The target is an Immunity protein 45 domain-containing protein from Bacteroides.

Target sequence: MVKLINYTEYLSRGAILKCKGKYPYEDTLYFMVAEQIGVQAYQLWTISGYYAGMILHKLPSDANYETYAVSTKWLVGNWHEWGYIDCPLEDVWAVENEELFSNLNIKMLNSSY

Starting minibinder sequence: HPDDDEALKPGTQVLEVEVEYKSDDEEEAREVARRGAVIYLILRVGSKLKSMTVRKVELTDKDEDGTFTFRIVLFFKQ

In silico complex, binder last:
């Protein structure tokens, strides 16, 4: 994993941020870059801990890198407003997908569509 | 005969997954599996996902080599 401030030009859909947390039950929080519904913009989903499944922020289209990602420069420059502000910018890591899914197998059993 | 009695109510949808993860610690494995299921749902549904709840995280097996198996049930809306 690489510090967000040293990451490449953009964070693609599915890119994951590892942050320090400070809750009674966890010291680390993970967020994921996802697309918004009906607009050309991105959002940060909480994907770990008690608040897993909740949207942290719906980012403005100013955050976009072209049409397909979030600008790393924009997110770094706006972290204190649009990031997880309890985590200092210098403690934010971009995590590679292969790192997260190592030794993890998921099999769908049922879905309602 | 299909299980018609358990048809989903309108507006709420279900995803059920099985997650295997190798770890020395069951609580670590539980959190990793839970997080993996949430990511899986978000990637499959995409931008249409309005909300979700992790309904159940149930340990169903543990292998002698340290692989935990969880059954995870997610409720969600689009």
């Amino acid at each position: 994993m690489v510090k967000l401030i040293n990451y490449t030009e953009y964070l693609s859909r599915g890119a994951i941020l590892k942050c320090k947390g400070k809750y009674p039950y966890e010291d680390t929080l993970y967020f994921m870059v996802a697309e918004q519904i009906g607009v050309q913009a991105y959002q940060l989903w909480t994907i770990s801990g008690y608040y897993a499944g909740m949207i942290l922020h719906k980012l403005p289209s100013d955050a976009n890198y072209e049409t397909y990602a979030v600008s790393t420069k924009w997110l770094v420059g706006n972290w204190h407003e649009w990031g997880y502000i309890d985590c200092p910018l210098e403690d934010v890591w971009a995590v590679e997908n292969e790192e997260l899914f190592s030794n993890l197998n998921i099999k769908m059993l049922n879905s309602s569509y | 005969h299909p299980d018609d009695d358990e048809a989903l109510k309108p507006g709420t949808q279900v995803l059920e997954v099985e997650v295997e993860y190798k770890s020395d610690d069951e609580e670590e494995a539980r959190e990793v599996a839970r997080r993996g299921a949430v990511i899986y749902l978000i990637l499959r549904v995409g931008s249409k996902l309005k909300s979700m709840t992790v309904r159940k995280v149930e340990l169903t097996d543990k292998d002698e080599d340290g692989t935990f198996t969880f059954r995870i049930v997610l409720f969600f809306k689009q």

All structures and effects on binding described here come from computation, not from experiment.

## Design 1

The starting binder, the first template, receives two changes: glutamine 13 to phenylalanine and arginine 34 to glutamate. Gln13, in strand 1, grazes target Ser112 and Tyr113, while Arg34, in helix 1, grazes target Gly49 and Ala52. Relative to the template, the pair lowers predicted affinity. No reliable pose emerges, leaving the cause open.

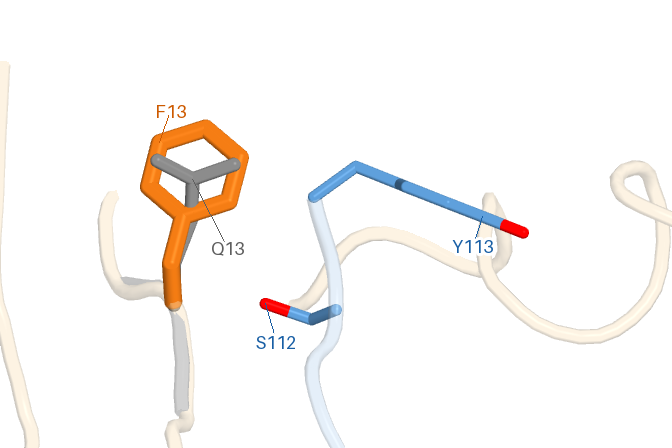
Glutamine 13 to phenylalanine, overlaid on the template pose near target Ser112 and Tyr113, with the old side chain gray, the new orange and target residues blue. Here and below, any dashes link polar atoms that lie close in one sampled model; the discussion ignores those that don't recur across predictions.

## Design 2

The change is glutamate 20 to tryptophan, where strand 1 forms a backbone hydrogen bond with target Asn105. The variant is predicted to bind better and becomes the template. Trp20 keeps that bond, adds another to Asn105 and packs against target Asn105 and Ile106. The added surface may help, although the pose also shifts, bringing binder Glu28 and Val32 against target Tyr50.

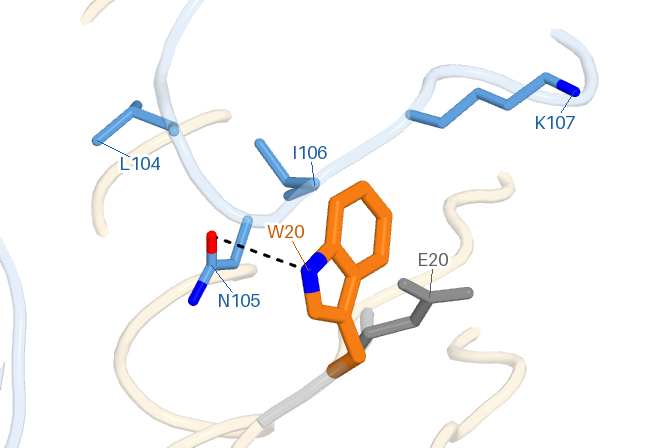
Glutamate 20 to tryptophan in the new pose, beside target Leu104 through Lys107.

## Design 3

Valine 38 to alanine alters a helix 1 residue with no stable target contact in the template. Predicted binding is greatly diminished. The variant cannot be placed with confidence, and the contacts do not explain the loss.

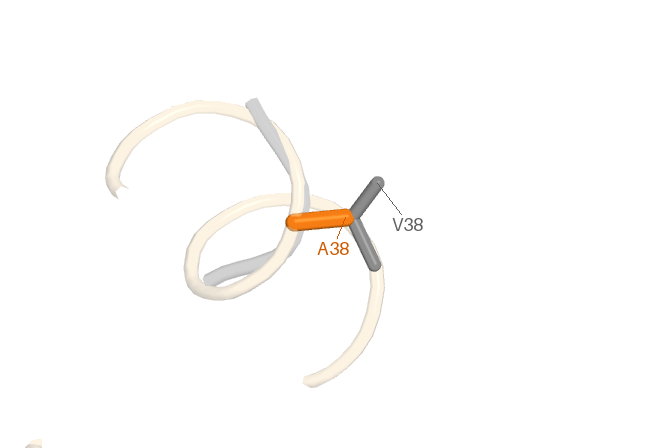
Valine 38 to alanine, overlaid on the template pose.

## Design 4

Strand 1 receives valine 17 to leucine and tryptophan 20 to glutamate. Val17 touches target Ile106, and Trp20 touches target Asn105 and Ile106. With the template as the baseline, predicted affinity rises, and both changes are carried forward. Leu17 reaches target Met108 as well as Ile106, and a shift in pose returns binder Tyr21 and Val32 to target Leu104. Only Leu17 now differs from the starting sequence, so the gain over the start belongs to it, probably through fuller hydrophobic packing.

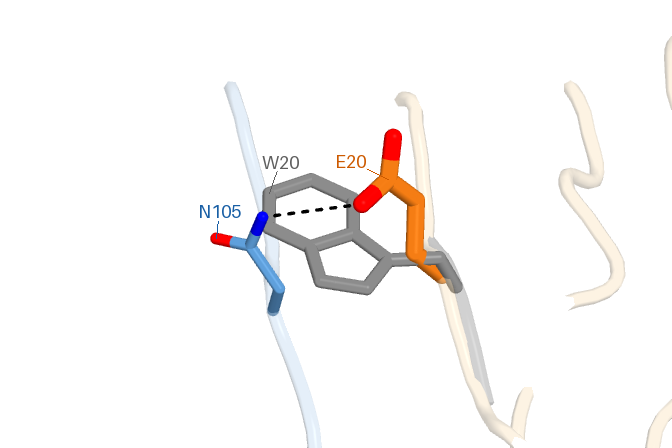
Tryptophan 20 to glutamate in the new pose, beside target Asn105.

## Design 5

Tyrosine 21 to glutamine accompanies glutamate 31 to histidine. Tyr21, in strand 1, rests on target Asn103 and Leu104; Glu31, in helix 1, hydrogen-bonds to the backbone of target Gly49. The variant is dropped, with far worse predicted binding. Gln21 keeps the same neighbors, but His31 has no lasting contact. Losing either the aromatic ring or the hydrogen bond could be responsible.

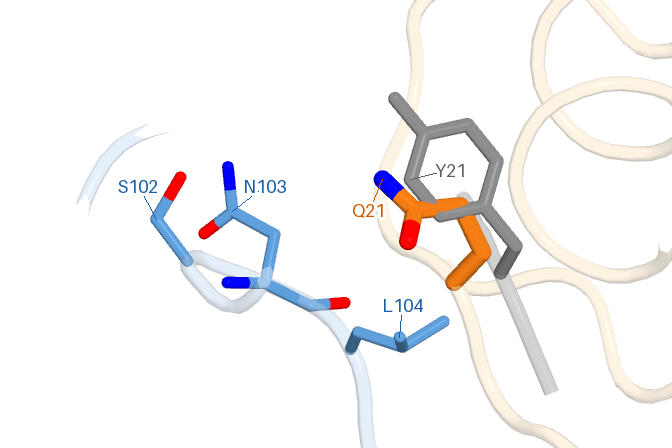
Tyrosine 21 to glutamine, with target Ser102, Asn103 and Leu104.

## Design 6

The changes are isoleucine 42 to methionine in helix 1 and serine 51 to tyrosine in strand 2. Ile42 lies against target Met32 and Trp45, and Ser51 brushes the same tryptophan. Modelled binding is sharply diminished. Met42 adds target Ile47, Tyr51 finds no steady partner, and binder Leu43 loses target Met32. Disturbed helix packing is plausible, but neither change is isolated.

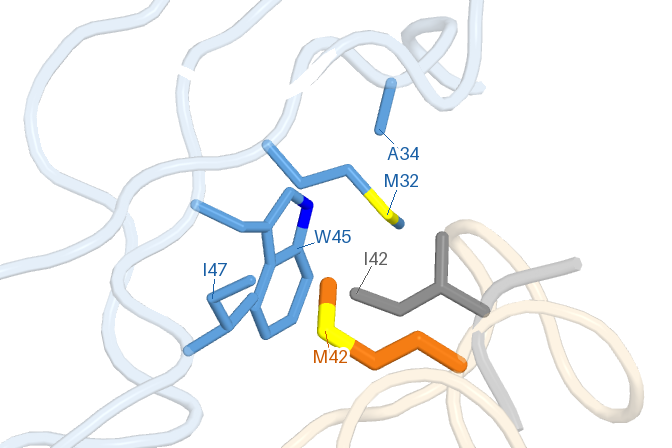
Isoleucine 42 to methionine, with target Met32, Ala34, Trp45 and Ile47.

## Design 7

Leucine 43 to arginine replaces a helix 1 contact with target Met32. Against the template, it greatly lowers predicted affinity. Arg43 leaves Met32, touches target Phe101 and hydrogen-bonds to target Asn97. That bond probably cannot repay the cost of putting a charge beside a hydrophobic patch.

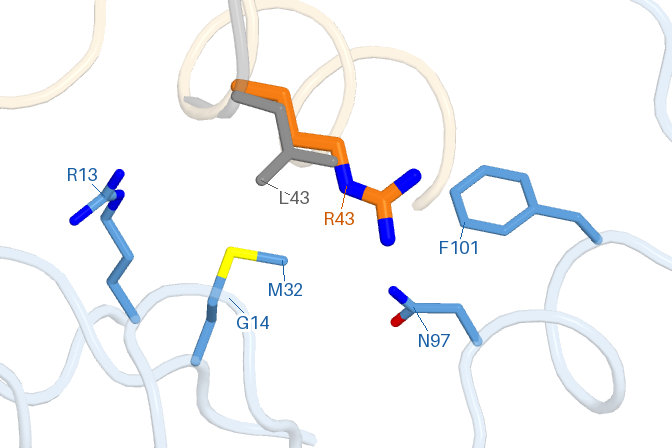
Leucine 43 to arginine, with target Met32, Asn97 and Phe101.

## Design 8

A binder loop receives lysine 48 to tyrosine and leucine 49 to tyrosine. Lys48 skims target Ile37, and Leu49 sits against target Trp45. The variant is predicted to bind much worse and is discarded. The tyrosines pack against those same respective partners, while binder Leu43 loses target Met32. The bulkier loop may unsettle the adjoining helix.

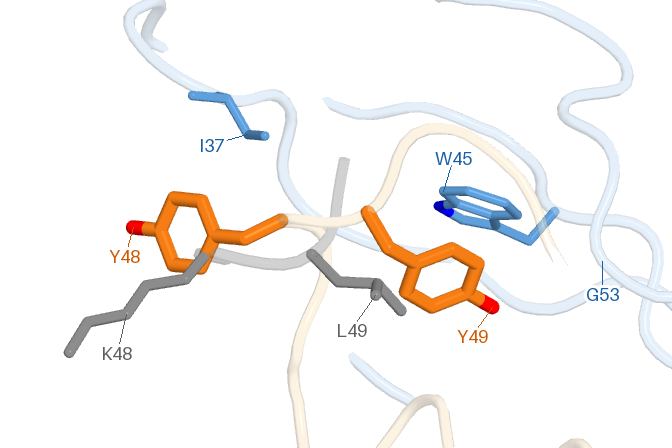
Lysine 48 and leucine 49 to tyrosine, with target Ile37, Trp45 and Gly53.

## Design 9

Isoleucine 39 to leucine is paired with glutamine 78 to isoleucine. Ile39, in helix 1, contacts target Met32, Ile47 and Phe101; the terminal Gln78 just reaches target Tyr113. Predicted binding is strongly diminished. Ile78 settles against Tyr113, while Leu39 loses Ile47. Leucine's different branching may fit poorly, though either change could contribute.

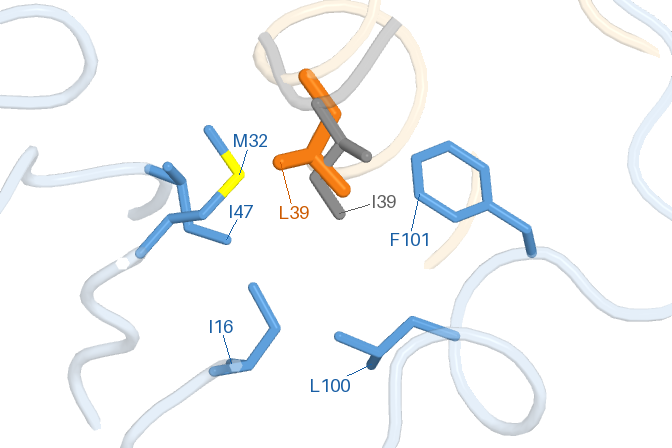
Isoleucine 39 to leucine, with target Met32, Ile47 and Phe101.

## Design 10

Isoleucine 42 to tryptophan enlarges the helix residue facing target Met32 and Trp45. Predicted affinity stays near baseline, and the template is unchanged. Trp42 keeps Met32 and exchanges Trp45 for target Arg13, Gly14 and Ala34, while binder Leu43 moves from target Met32 to Phe101. Gains and losses appear to cancel.

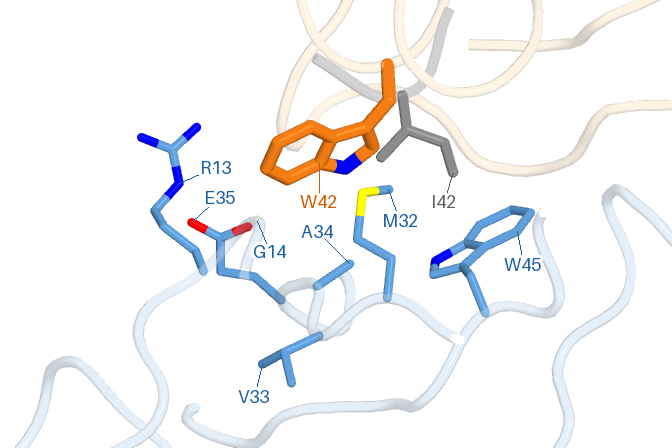
Isoleucine 42 to tryptophan, with target Arg13, Gly14, Met32, Ala34 and Trp45.

## Design 11

Strand 1 receives valine 14 to asparagine and glutamate 18 to threonine. Their backbones pair with target Ser112 and Lys107, respectively, and Glu18 also touches target Leu109. The variant is set aside, with worse predicted binding. These contacts persist and Asn14 adds hydrogen bonds to Ser112, so contacts do not explain the decline.

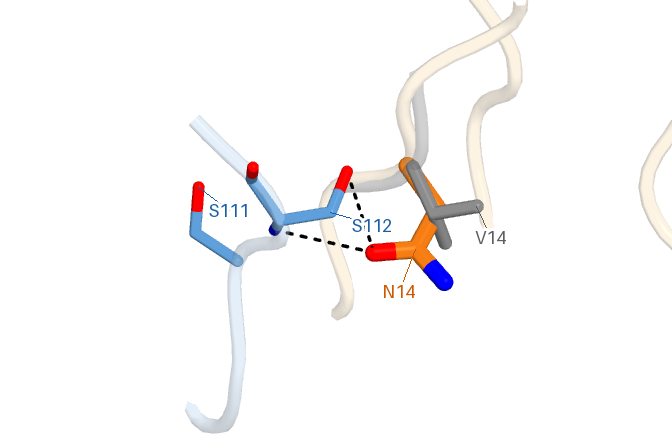
Valine 14 to asparagine, with target Ser111 and Ser112.

## Design 12

The changes are valine 19 to leucine and glutamate 20 to leucine, in strand 1. Val19 touches target Ile106, and Glu20 hydrogen-bonds to target Asn105. Computed binding is diminished. Leu19 adds target Leu104, while Leu20 retains only the backbone pairing. The lost hydrogen bond may matter, as may giving up a strand-favoring valine.

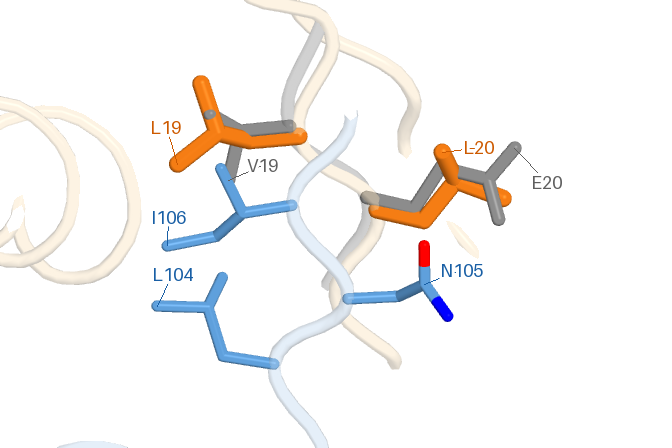
Valine 19 and glutamate 20 to leucine, with target Leu104, Asn105 and Ile106.

## Design 13

Arginine 35 to leucine in helix 1 accompanies methionine 52 to tyrosine in strand 2. Arg35 lies across target Tyr30, Ile47, Ser48 and Leu100; Met52 meets target Trp45 and Gly53. Compared with the template, predicted affinity falls steeply. Leu35 retains only Tyr30 and Ile47. Tyr52 trades its partners for target Ala52 and a hydrogen bond to the Ile47 backbone. Reduced reach at 35 or lost tryptophan packing at 52 could explain this.

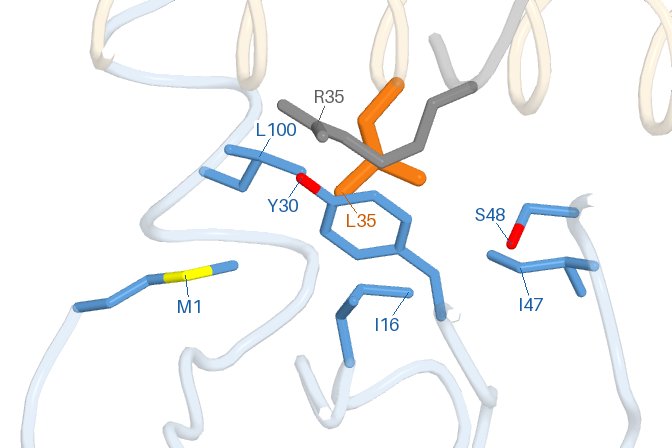
Arginine 35 to leucine, with target Tyr30, Ile47, Ser48 and Leu100.

## Design 14

Glutamine 13 to asparagine joins isoleucine 39 to leucine. Gln13 lightly contacts target Ser112 and Tyr113, and Ile39 meets target Met32, Ile47 and Phe101. The variant is predicted to bind far worse and is dropped. Asn13 rests on Tyr113, Leu39 keeps only Phe101, and binder Leu43 loses Met32. A second large loss involving Leu39 casts suspicion on it without isolating it.

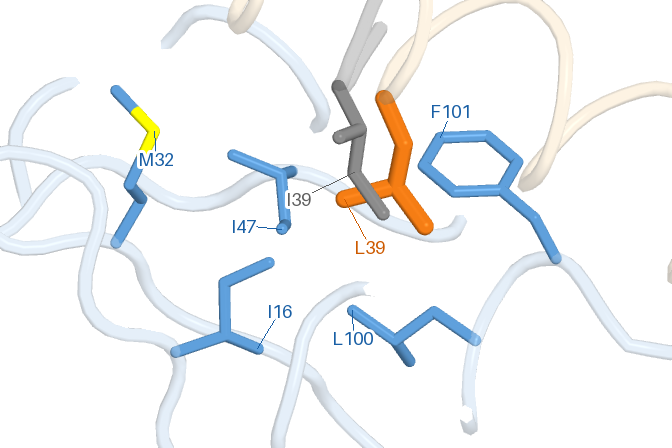
Isoleucine 39 to leucine, with target Ile16, Met32, Ile47, Leu100 and Phe101.

## Design 15

The changes are leucine 43 to glycine and methionine 52 to leucine. Leu43 contacts target Met32, and Met52 contacts target Trp45 and Gly53. Predicted binding is greatly diminished. Leu52 keeps both partners, but Gly43 has no stable contact, and binder Arg35 and Ile42 lose target Ile47 and Trp45, respectively. Glycine may loosen the helix, although a contribution from Leu52 cannot be excluded.

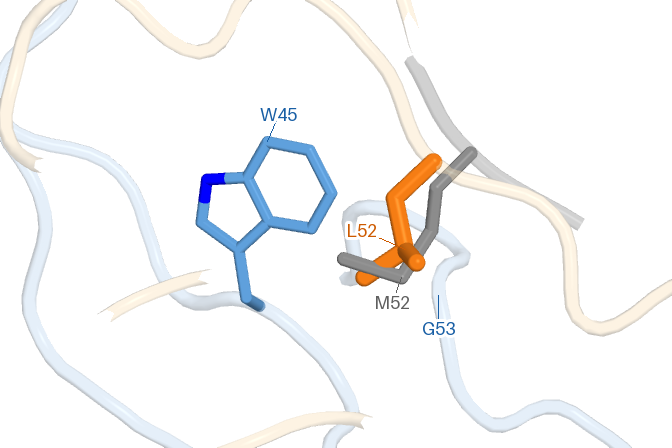
Methionine 52 to leucine, with target Trp45 and Gly53.

## Design 16

Helix 1 receives isoleucine 39 to alanine and tyrosine 40 to phenylalanine. Ile39 touches target Met32, Ile47 and Phe101, and Tyr40 touches target Ile106 and Met108. Relative to the template, the pair raises predicted affinity and is retained. Ala39 keeps Met32 and Phe101, and Phe40 keeps both partners. Binder Leu43 gains target Phe101, and binder Arg34 hydrogen-bonds to the target Gly49 backbone. A smaller residue may let the helix settle, or removing the hydroxyl may suit the nonpolar surroundings; the effects are not separated. Since Ala39 also lacks the Ile47 contact, that loss alone is unlikely to explain the Leu39 designs.

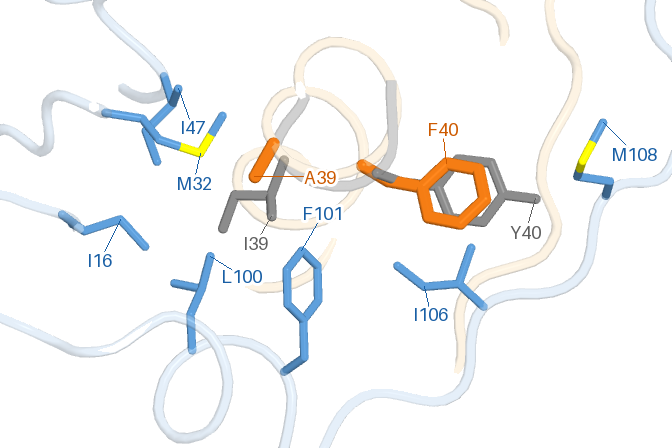
Isoleucine 39 to alanine and tyrosine 40 to phenylalanine, with target Met32, Ile47, Phe101, Ile106 and Met108.

## Final design and target preferences

Design 16, carrying Leu17, Ala39 and Phe40, is the best overall. Its interface is confidently modelled, and its predicted binding is far better than at the start.

Final sequence: HPDDDEALKPGTQVLELEVEYKSDDEEEAREVARRGAVAFLILRVGSKLKSMTVRKVELTDKDEDGTFTFRIVLFFKQ

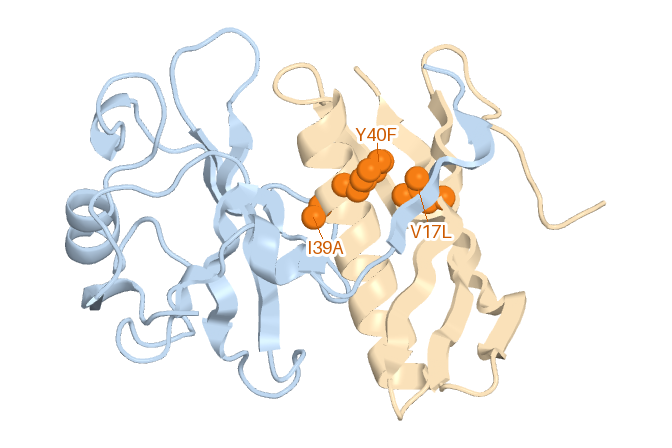
The final complex, with the target pale blue, the binder pale orange and side chains that differ from the start as orange spheres.

The predictions favor a binder strand, spanning positions 14 to 20, that pairs through its backbone with target Asn105 to Ser112. Binder Leu17, Val19 and Phe40 cover the hydrophobic surface of target Ile106 and Met108, with Leu17 the best-supported retained change. Position 20 accepts glutamate or tryptophan, both able to hydrogen-bond to target Asn105.

They also favor a nonpolar helix face against target Met32, Trp45, Ile47 and Phe101: valine at 38, alanine at 39 together with phenylalanine at 40, isoleucine or tryptophan at 42, and leucine at 43. Paired changes suggest, less firmly, keeping binder Tyr21, Glu31, Arg35, Leu49 and Met52.

The clearest substitutions to avoid are alanine at 38 and arginine at 43. Leucine at 39, glycine at 43 and tyrosines at 48 and 49 are disfavored in the combinations tried. Extra contacts or hydrogen bonds alone do not ensure better predicted binding.